# Recognition of a bacterial DUF1905 protein by an antibody Fv

The starting design was an antibody Fv set against a bacterial DUF1905 domain-containing protein.

Target sequence: MTETFTAVLWLHDGPAGWHFLTLPPEVADDVRELGAAARAGFGSVRVTATVGGTSWQTSVFPDARSGSFVLPVKKPVRAAEGLRAGDRVRVELAVSPDPARRSGG

Starting design: VH: QVQLVQSGAEVKKPGSSVKVSCEASGVSFEAYVYSWVRQAPGQGLEWMGGITLFIDSPNYAQKFQGRVTITADGLTSTVYMELSRLRSEDTAVYFCARGPIDPKHIDPDFNIWGQGTMVTVSA VL: DIQMTQSPSSLSASVGDRVTITCRASQSIGRLLNWYQQKPGKAPSLLIFSANKLLSGVPSRFSGSGSGTDFTLTISSLQPEDFATYYCQQDFDIVLTFGQGTKVEIK

Predicted structure:
Amino acid sequence: MTETFTAVLWLHDGPAGWHFLTLPPEVADDVRELGAAARAGFGSVRVTATVGGTSWQTSVFPDARSGSFVLPVKKPVRAAEGLRAGDRVRVELAVSPDPARRSGG
Amino acid sequence: QVQLVQSGAEVKKPGSSVKVSCEASGVSFEAYVYSWVRQAPGQGLEWMGGITLFIDSPNYAQKFQGRVTITADGLTSTVYMELSRLRSEDTAVYFCARGPIDPKHIDPDFNIWGQGTMVTVSA
Amino acid sequence: DIQMTQSPSSLSASVGDRVTITCRASQSIGRLLNWYQQKPGKAPSLLIFSANKLLSGVPSRFSGSGSGTDFTLTISSLQPEDFATYYCQQDFDIVLTFGQGTKVEIK
């Protein structure tokens, strides 16, 4: 499953200064339905995210307030792509099942 | 060494509320779910709820929806559980526990439990 | 909430016995099942995560298997320190659930 969407990068008001993208509802529904094999614990789903020329492996996490998932965007990615809180960011998101499981590992 | 240190034992009357604290030693805020698990005398483990710390996102077992509130203070690395409208069947040891959100990390410390807090509800 | 059903609720065994405990989930949870050991008066200790992965420092006599809805914890040769209560727990969902527990007692 691969999805492309645009979302506004937001800063969580906490001591660690985490930056997130909230998945649009239709993408969140697809992640819930099609991401079962990529579940990583506590409702999270493993993904490969791509913004601009940067791809990284991470997870999306359930967020009860929005009813969706949030995608953390770590500092090296933000630096590489010049991202700041408030920016509209185009994301390609692919659900990443454990390759070892799929190949018989 | 990471530890979870909980607040002390409480004796409460029916109808009141209790708030138990759980302070994490260490500085990692970002990769954990904190859970509250209770155990009545002679009974099994019962998950009440948890909070995904880095997004401050609480989730509750259906049984406790509307009676439990879980909050966190990231500055002090402390998680709280408040249980309202107490009844005698709420008498239990209440544990906090921490687990990593990203299970790709295999770390002996990723599943850490507090010492437990005895809450006794009696008239 | 995903219900977890353990079997048996208790068992009696002798040192050296092979012990098998089962856990059934009310829906598929993949391999996202953990096993805990708890001794009286203590917090639980994690033994196995992701169905079959031993936590560092856990003796190799403990093993886990299964995926989907049916899971097994096996103790290949029971030792005196293994008399305890064992719990399965799923973390497939954000709302976690434990099995009812299996008490392993000395015969």

Numbering runs sequentially along each chain. All structures and changes in binding were predicted by computation and were not confirmed by measurement.

Heavy-chain Phe54 and Ile55, in CDR-H2, covered a patch formed by the target's Trp18, Phe20, Phe61 and Val70. Nearby, the target's Phe42 projected from a loop and met heavy-chain Val33 and light-chain Ile94 and Leu96. Light-chain Asp91 and Phe92 held that loop through backbone hydrogen bonds.

## CDR-H2 and the neighboring loops

The first trial combined heavy-chain F54Y with light-chain I94E. Phe54 had lain against the target's Trp18, Phe20 and Phe61, and Ile94 against its Phe42. Introduced into the starting design, the pair produced a large loss in predicted binding. The complex could not be placed reliably. Both changes brought polar groups to nonpolar contacts, a plausible cost that could not be assigned to either alone.

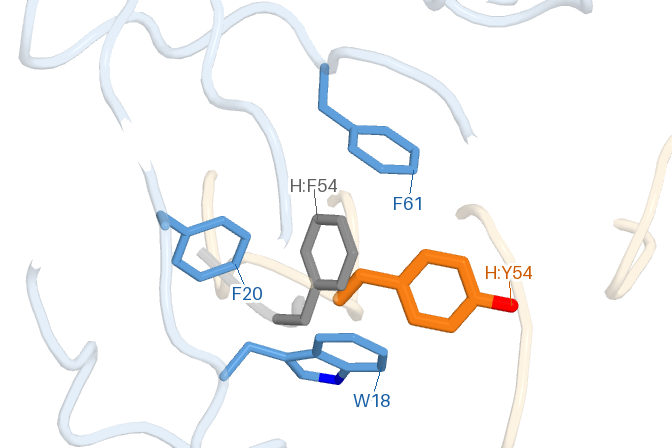
Heavy-chain F54Y beside target Trp18, Phe20 and Phe61, with the old side chain gray, the new one orange and target residues blue. In every panel, a dashed line is a polar contact in that particular model; some don't hold up in repeat predictions, and the text doesn't count them.

Light-chain D93F replaced a CDR-L3 aspartate that only grazed the target's Arg39, Phe42 and Gly43. The model suggested that it left affinity lower than before. With no dependable pose, contacts offered no explanation, although a negative charge may have suited the neighborhood of Arg39.

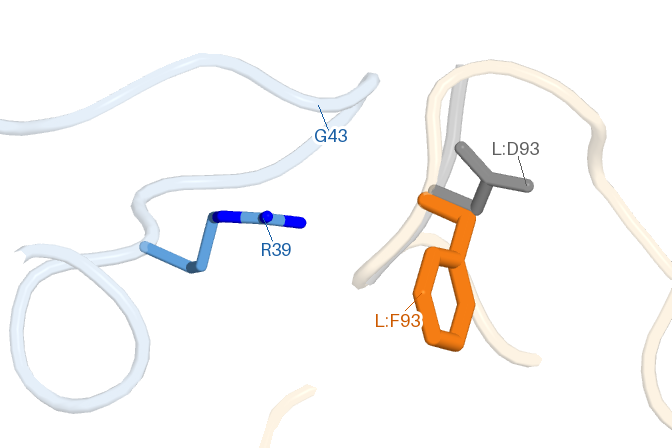
Light-chain D93F with target Arg39 and Gly43.

Heavy-chain S57D and P103V came next. Ser57 had hydrogen-bonded to the backbone of target Ala64, while Pro103 in CDR-H3 had rested on target Ala40. Predicted binding went down sharply, and the pose became uncertain. Aspartate normally cannot donate a hydrogen bond as serine does, but the valine may also have contributed.

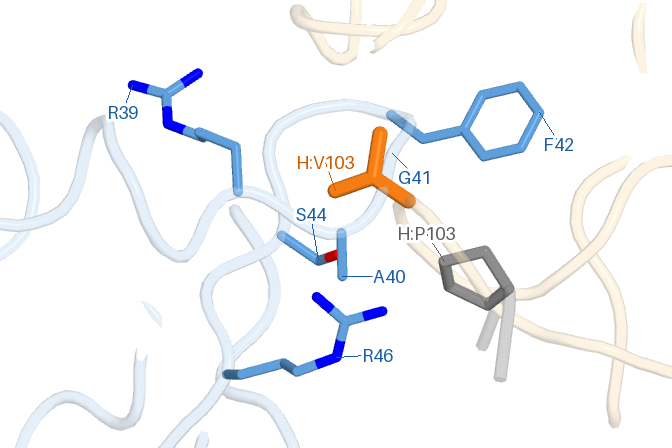
Heavy-chain P103V laid onto the earlier pose, near target Arg39, Ala40, Phe42 and Arg46.

Heavy-chain V33Y and I55D altered a valine touching target Phe42 and an isoleucine touching target Phe20, Asp63 and Val70. Relative to the running best, modelled binding deteriorated greatly. No trustworthy arrangement emerged. Tyrosine may have crowded Phe42, or aspartate may have been ill suited to a greasy site beside another carboxylate.

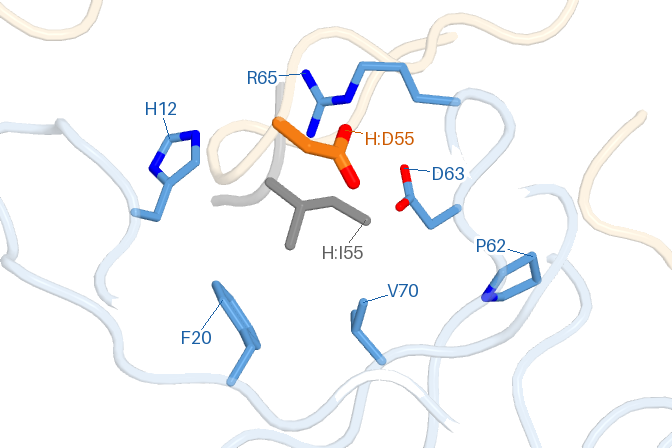
Heavy-chain I55D laid onto the earlier pose, near target Phe20, Asp63, Arg65 and Val70.

## Around the target's Phe42 loop

Heavy-chain G99F added a side chain in CDR-H3, where glycine had scarcely reached target Phe42. Predicted binding moved upward, and this design became the running best. The new ring packed against Phe42, probably filling vacant space and burying more of the target's aromatic surface.

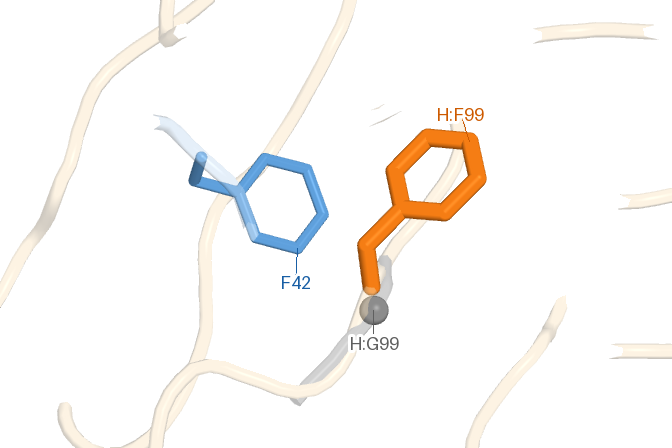
Heavy-chain G99F with target Phe42.

The next trial paired heavy-chain I55V with light-chain D93Y. Ile55 had pressed on target Phe20, Asp63 and Val70, whereas Asp93 had only skirted the Phe42 loop. This form was predicted to grip the target far less tightly. Val55 made a backbone hydrogen bond to target Arg65 but lacked the isoleucine's packing. Tyr93 remained peripheral, and light-chain Leu32 lost contact with target Ala40. The shorter side chain may have left a gap, though an aromatic at light-chain 93 had already fared poorly alone.

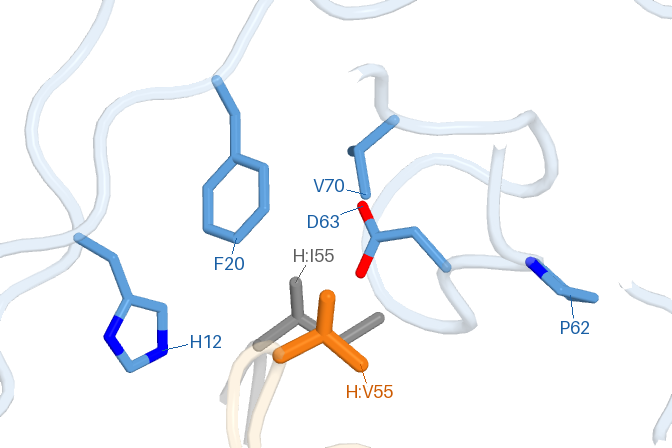
Heavy-chain I55V with target Phe20, Asp63 and Val70.

Heavy-chain P100R and P103E replaced CDR-H3 prolines that, in the running best, brushed target Phe42 and Ala40, respectively. Together they produced a gain in predicted binding and were carried forward. Glu103 formed a salt bridge with target Arg46, Arg100 stayed marginal, and light-chain Leu32 left target Ala40. The charge pair was a plausible benefit, but removing prolines could also have let the loop settle differently.

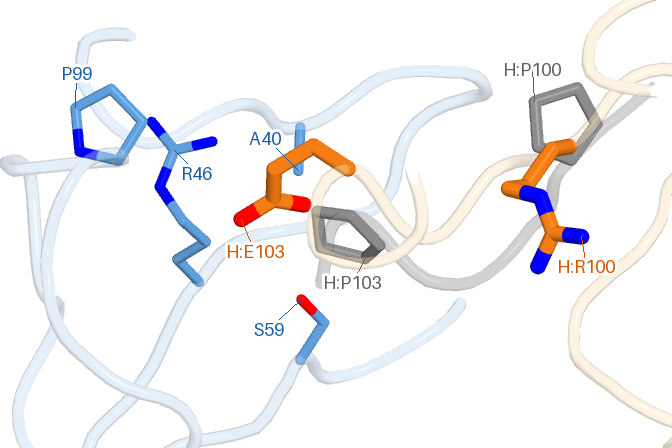
Heavy-chain P103E and P100R with target Ala40, Arg46, Ser59 and Pro99.

Heavy-chain V33T exchanged the valine against target Phe42 for a polar residue of similar shape. The model suggested that affinity fell. Thr33 hardly met the ring, and new contacts elsewhere, including a salt bridge from heavy-chain Asp56 to target Arg65, did not compensate. A hydroxyl was probably a poor substitute for a methyl beside Phe42.

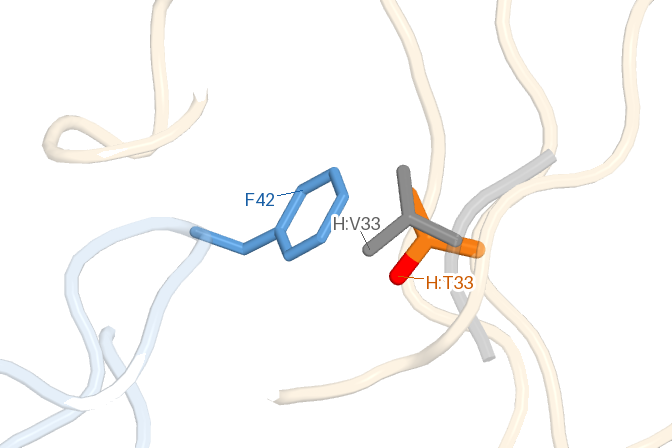
Heavy-chain V33T with target Phe42.

## The aromatic patch and the Pro62–Arg65 segment

Heavy-chain F54M replaced the ring lying on target Trp18, Phe20 and Phe61. Computed binding went down. Methionine reached the same partners, and heavy-chain Glu30 gained contact with target Ala16, so lost contacts did not explain the result. A flat, rigid ring may simply have fitted better than a flexible chain.

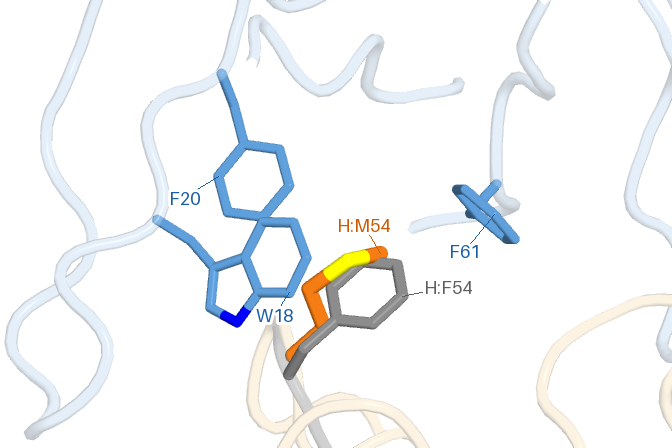
Heavy-chain F54M with target Trp18, Phe20 and Phe61.

Heavy-chain T52R lengthened a CDR-H2 residue that had no consistent partner on the target. Against the running best, predicted binding deteriorated. Arg52 hydrogen-bonded to the backbone of target Pro62, and CDR-H3 gained contacts with target Ala40. However, heavy-chain Ile55 lost target Asp63 and Ser57 lost its bond to target Ala64, suggesting that the bulky arginine disturbed its neighbors.

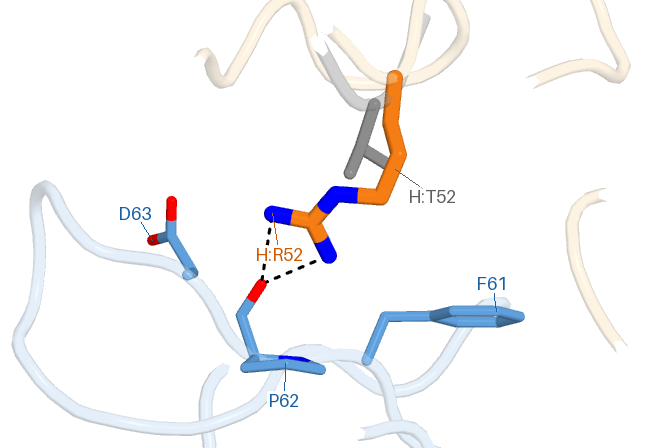
Heavy-chain T52R with target Phe61, Pro62 and Asp63.

Heavy-chain S57G removed the hydroxyl bonded to the backbone of target Ala64. The predicted effect on binding was steeply downward. Glycine made no lasting contact, and heavy-chain Ile55 slid toward target Phe61, giving up Phe20, Asp63 and its backbone bond to Arg65. The serine apparently helped to position the whole tip of CDR-H2.

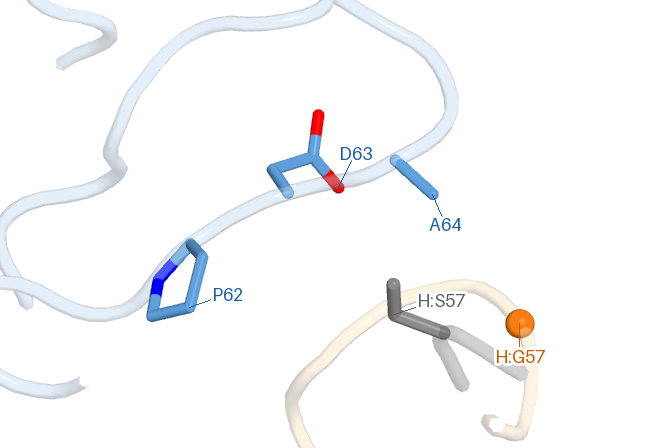
Heavy-chain S57G with target Pro62, Asp63 and Ala64.

Heavy-chain F54L and light-chain D93W changed the ring on the target's aromatic patch and the aspartate at the edge of its Phe42 loop. This form was expected to hold the target much less tightly. Leu54 still touched target Trp18, Phe20 and Phe61, and Trp93 leaned on target Arg39. The contacts did not account for the loss, but both positions had already tolerated single changes poorly.

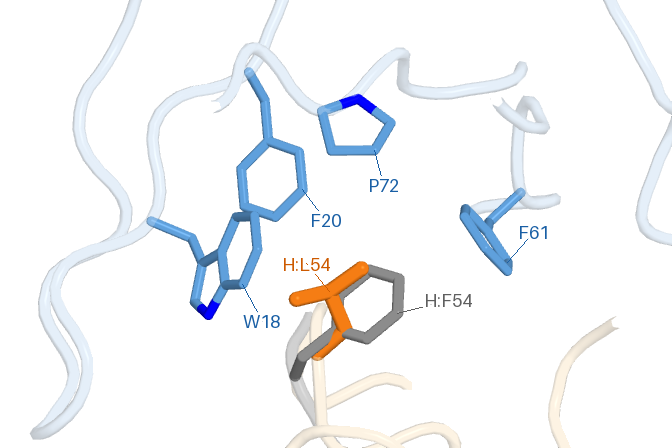
Heavy-chain F54L with target Trp18, Phe20, Phe61 and Pro72.

## CDR-H1 and the ground between the aromatic sites

Heavy-chain A31E and light-chain R31N changed residues in CDR-H1 and CDR-L1 that had no regular target contact. Introduced into the running best, they produced a gain in modelled binding, and both were kept. Glu31 lay along target Trp18 and Phe61 and formed a salt bridge with target Lys74, while Asn31 just reached target Arg101. Glutamate seemed well matched to aromatic surface bordered by positive charge. Removing an arginine near Arg101 may also have eased repulsion, and the effects were not separated.

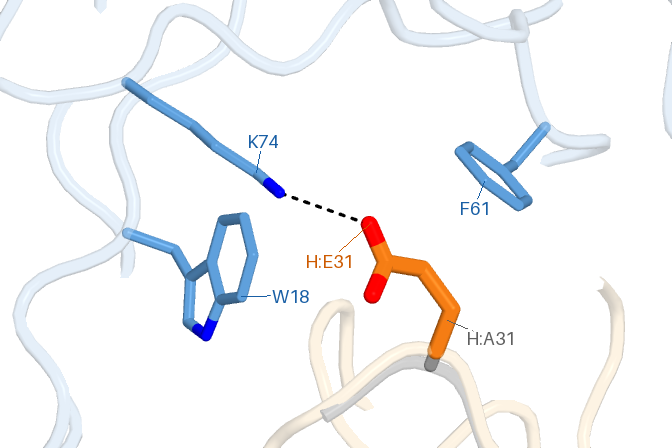
Heavy-chain A31E with target Trp18, Phe61 and Lys74.

Heavy-chain T52R and F54M were then tried together, replacing the unengaged threonine and the ring on the target's aromatic patch. The model suggested lower affinity than before. Arg52 bonded to the backbone of target Phe42 and contacted Phe42, Phe61 and Pro62, while Met54 kept the ring's partners. Despite some gains elsewhere, heavy-chain Phe99 and Ile101 lost target Phe42, and Phe29 lost target Pro15. Arginine again appeared to displace existing contacts.

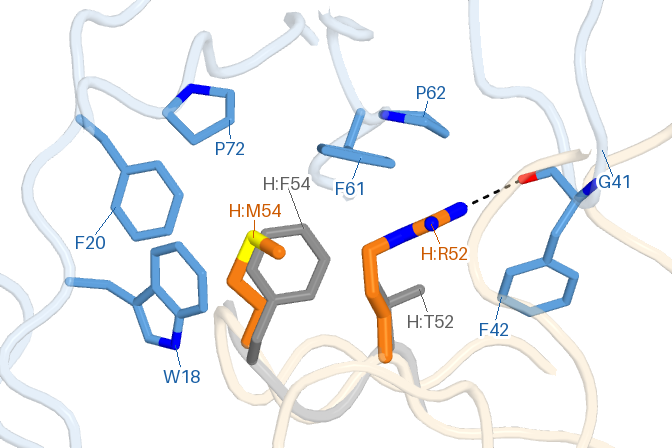
Heavy-chain F54M and T52R with target Trp18, Phe20, Phe42, Phe61 and Pro62.

Heavy-chain T52R was also paired with light-chain I94V, which shortened a side chain resting on target Phe42. Predicted binding went down. The pose shifted, with Arg52 against target Phe42 and Pro62, and Val94 meeting Pro62 instead of Phe42. Heavy-chain Glu31 lost its salt bridge to target Lys74, and Phe29 left target Pro15. Either change could have driven the shift.

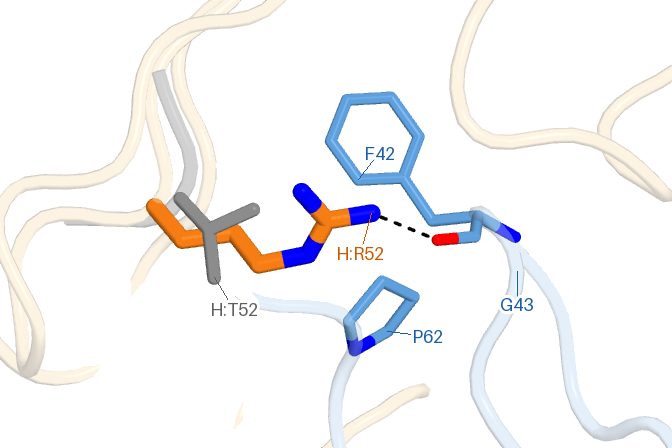
Heavy-chain T52R with target Phe42, Gly43 and Pro62.

## The assembled interface

The best design overall carried heavy-chain A31E, G99F, P100R and P103E with light-chain R31N. It was predicted to bind far better than the start, with a confidently modelled interface.

Final design: VH: QVQLVQSGAEVKKPGSSVKVSCEASGVSFEEYVYSWVRQAPGQGLEWMGGITLFIDSPNYAQKFQGRVTITADGLTSTVYMELSRLRSEDTAVYFCARFRIDEKHIDPDFNIWGQGTMVTVSA VL: DIQMTQSPSSLSASVGDRVTITCRASQSIGNLLNWYQQKPGKAPSLLIFSANKLLSGVPSRFSGSGSGTDFTLTISSLQPEDFATYYCQQDFDIVLTFGQGTKVEIK

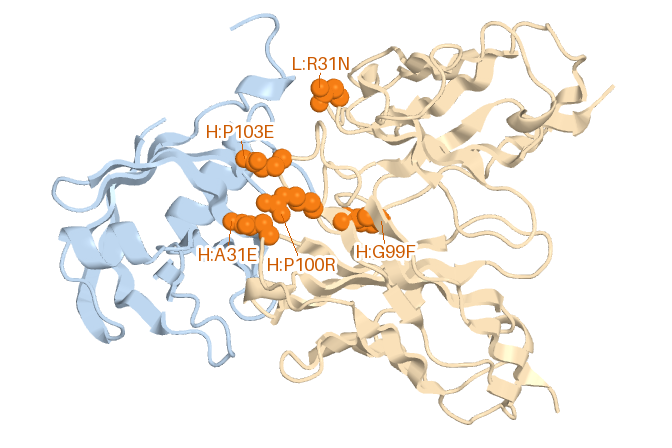
The final complex, with the target pale blue, the binder pale orange and side chains that differ from the start as orange spheres.

The predictions favored close nonpolar packing at two sites. Target Phe42 was best enclosed by heavy-chain Val33, Phe99 and Ile101 with light-chain Ile94 and Leu96, its loop held by the CDR-L3 backbone. The target's aromatic patch suited phenylalanine at heavy-chain 54 and isoleucine at 55, steadied by the Ser57 hydroxyl.

At the rim, the favored designs carried glutamate at heavy-chain 31, facing target Lys74, and at 103, although the latter's salt bridge was not evident in the final model. Neither was tested alone. The predictions argued against polar side chains beside Phe42, replacing heavy-chain Phe54, Ile55 or Ser57, arginine at heavy-chain 52, and aromatics at light-chain 93. Added contacts tended to be favored when they left the existing core in place.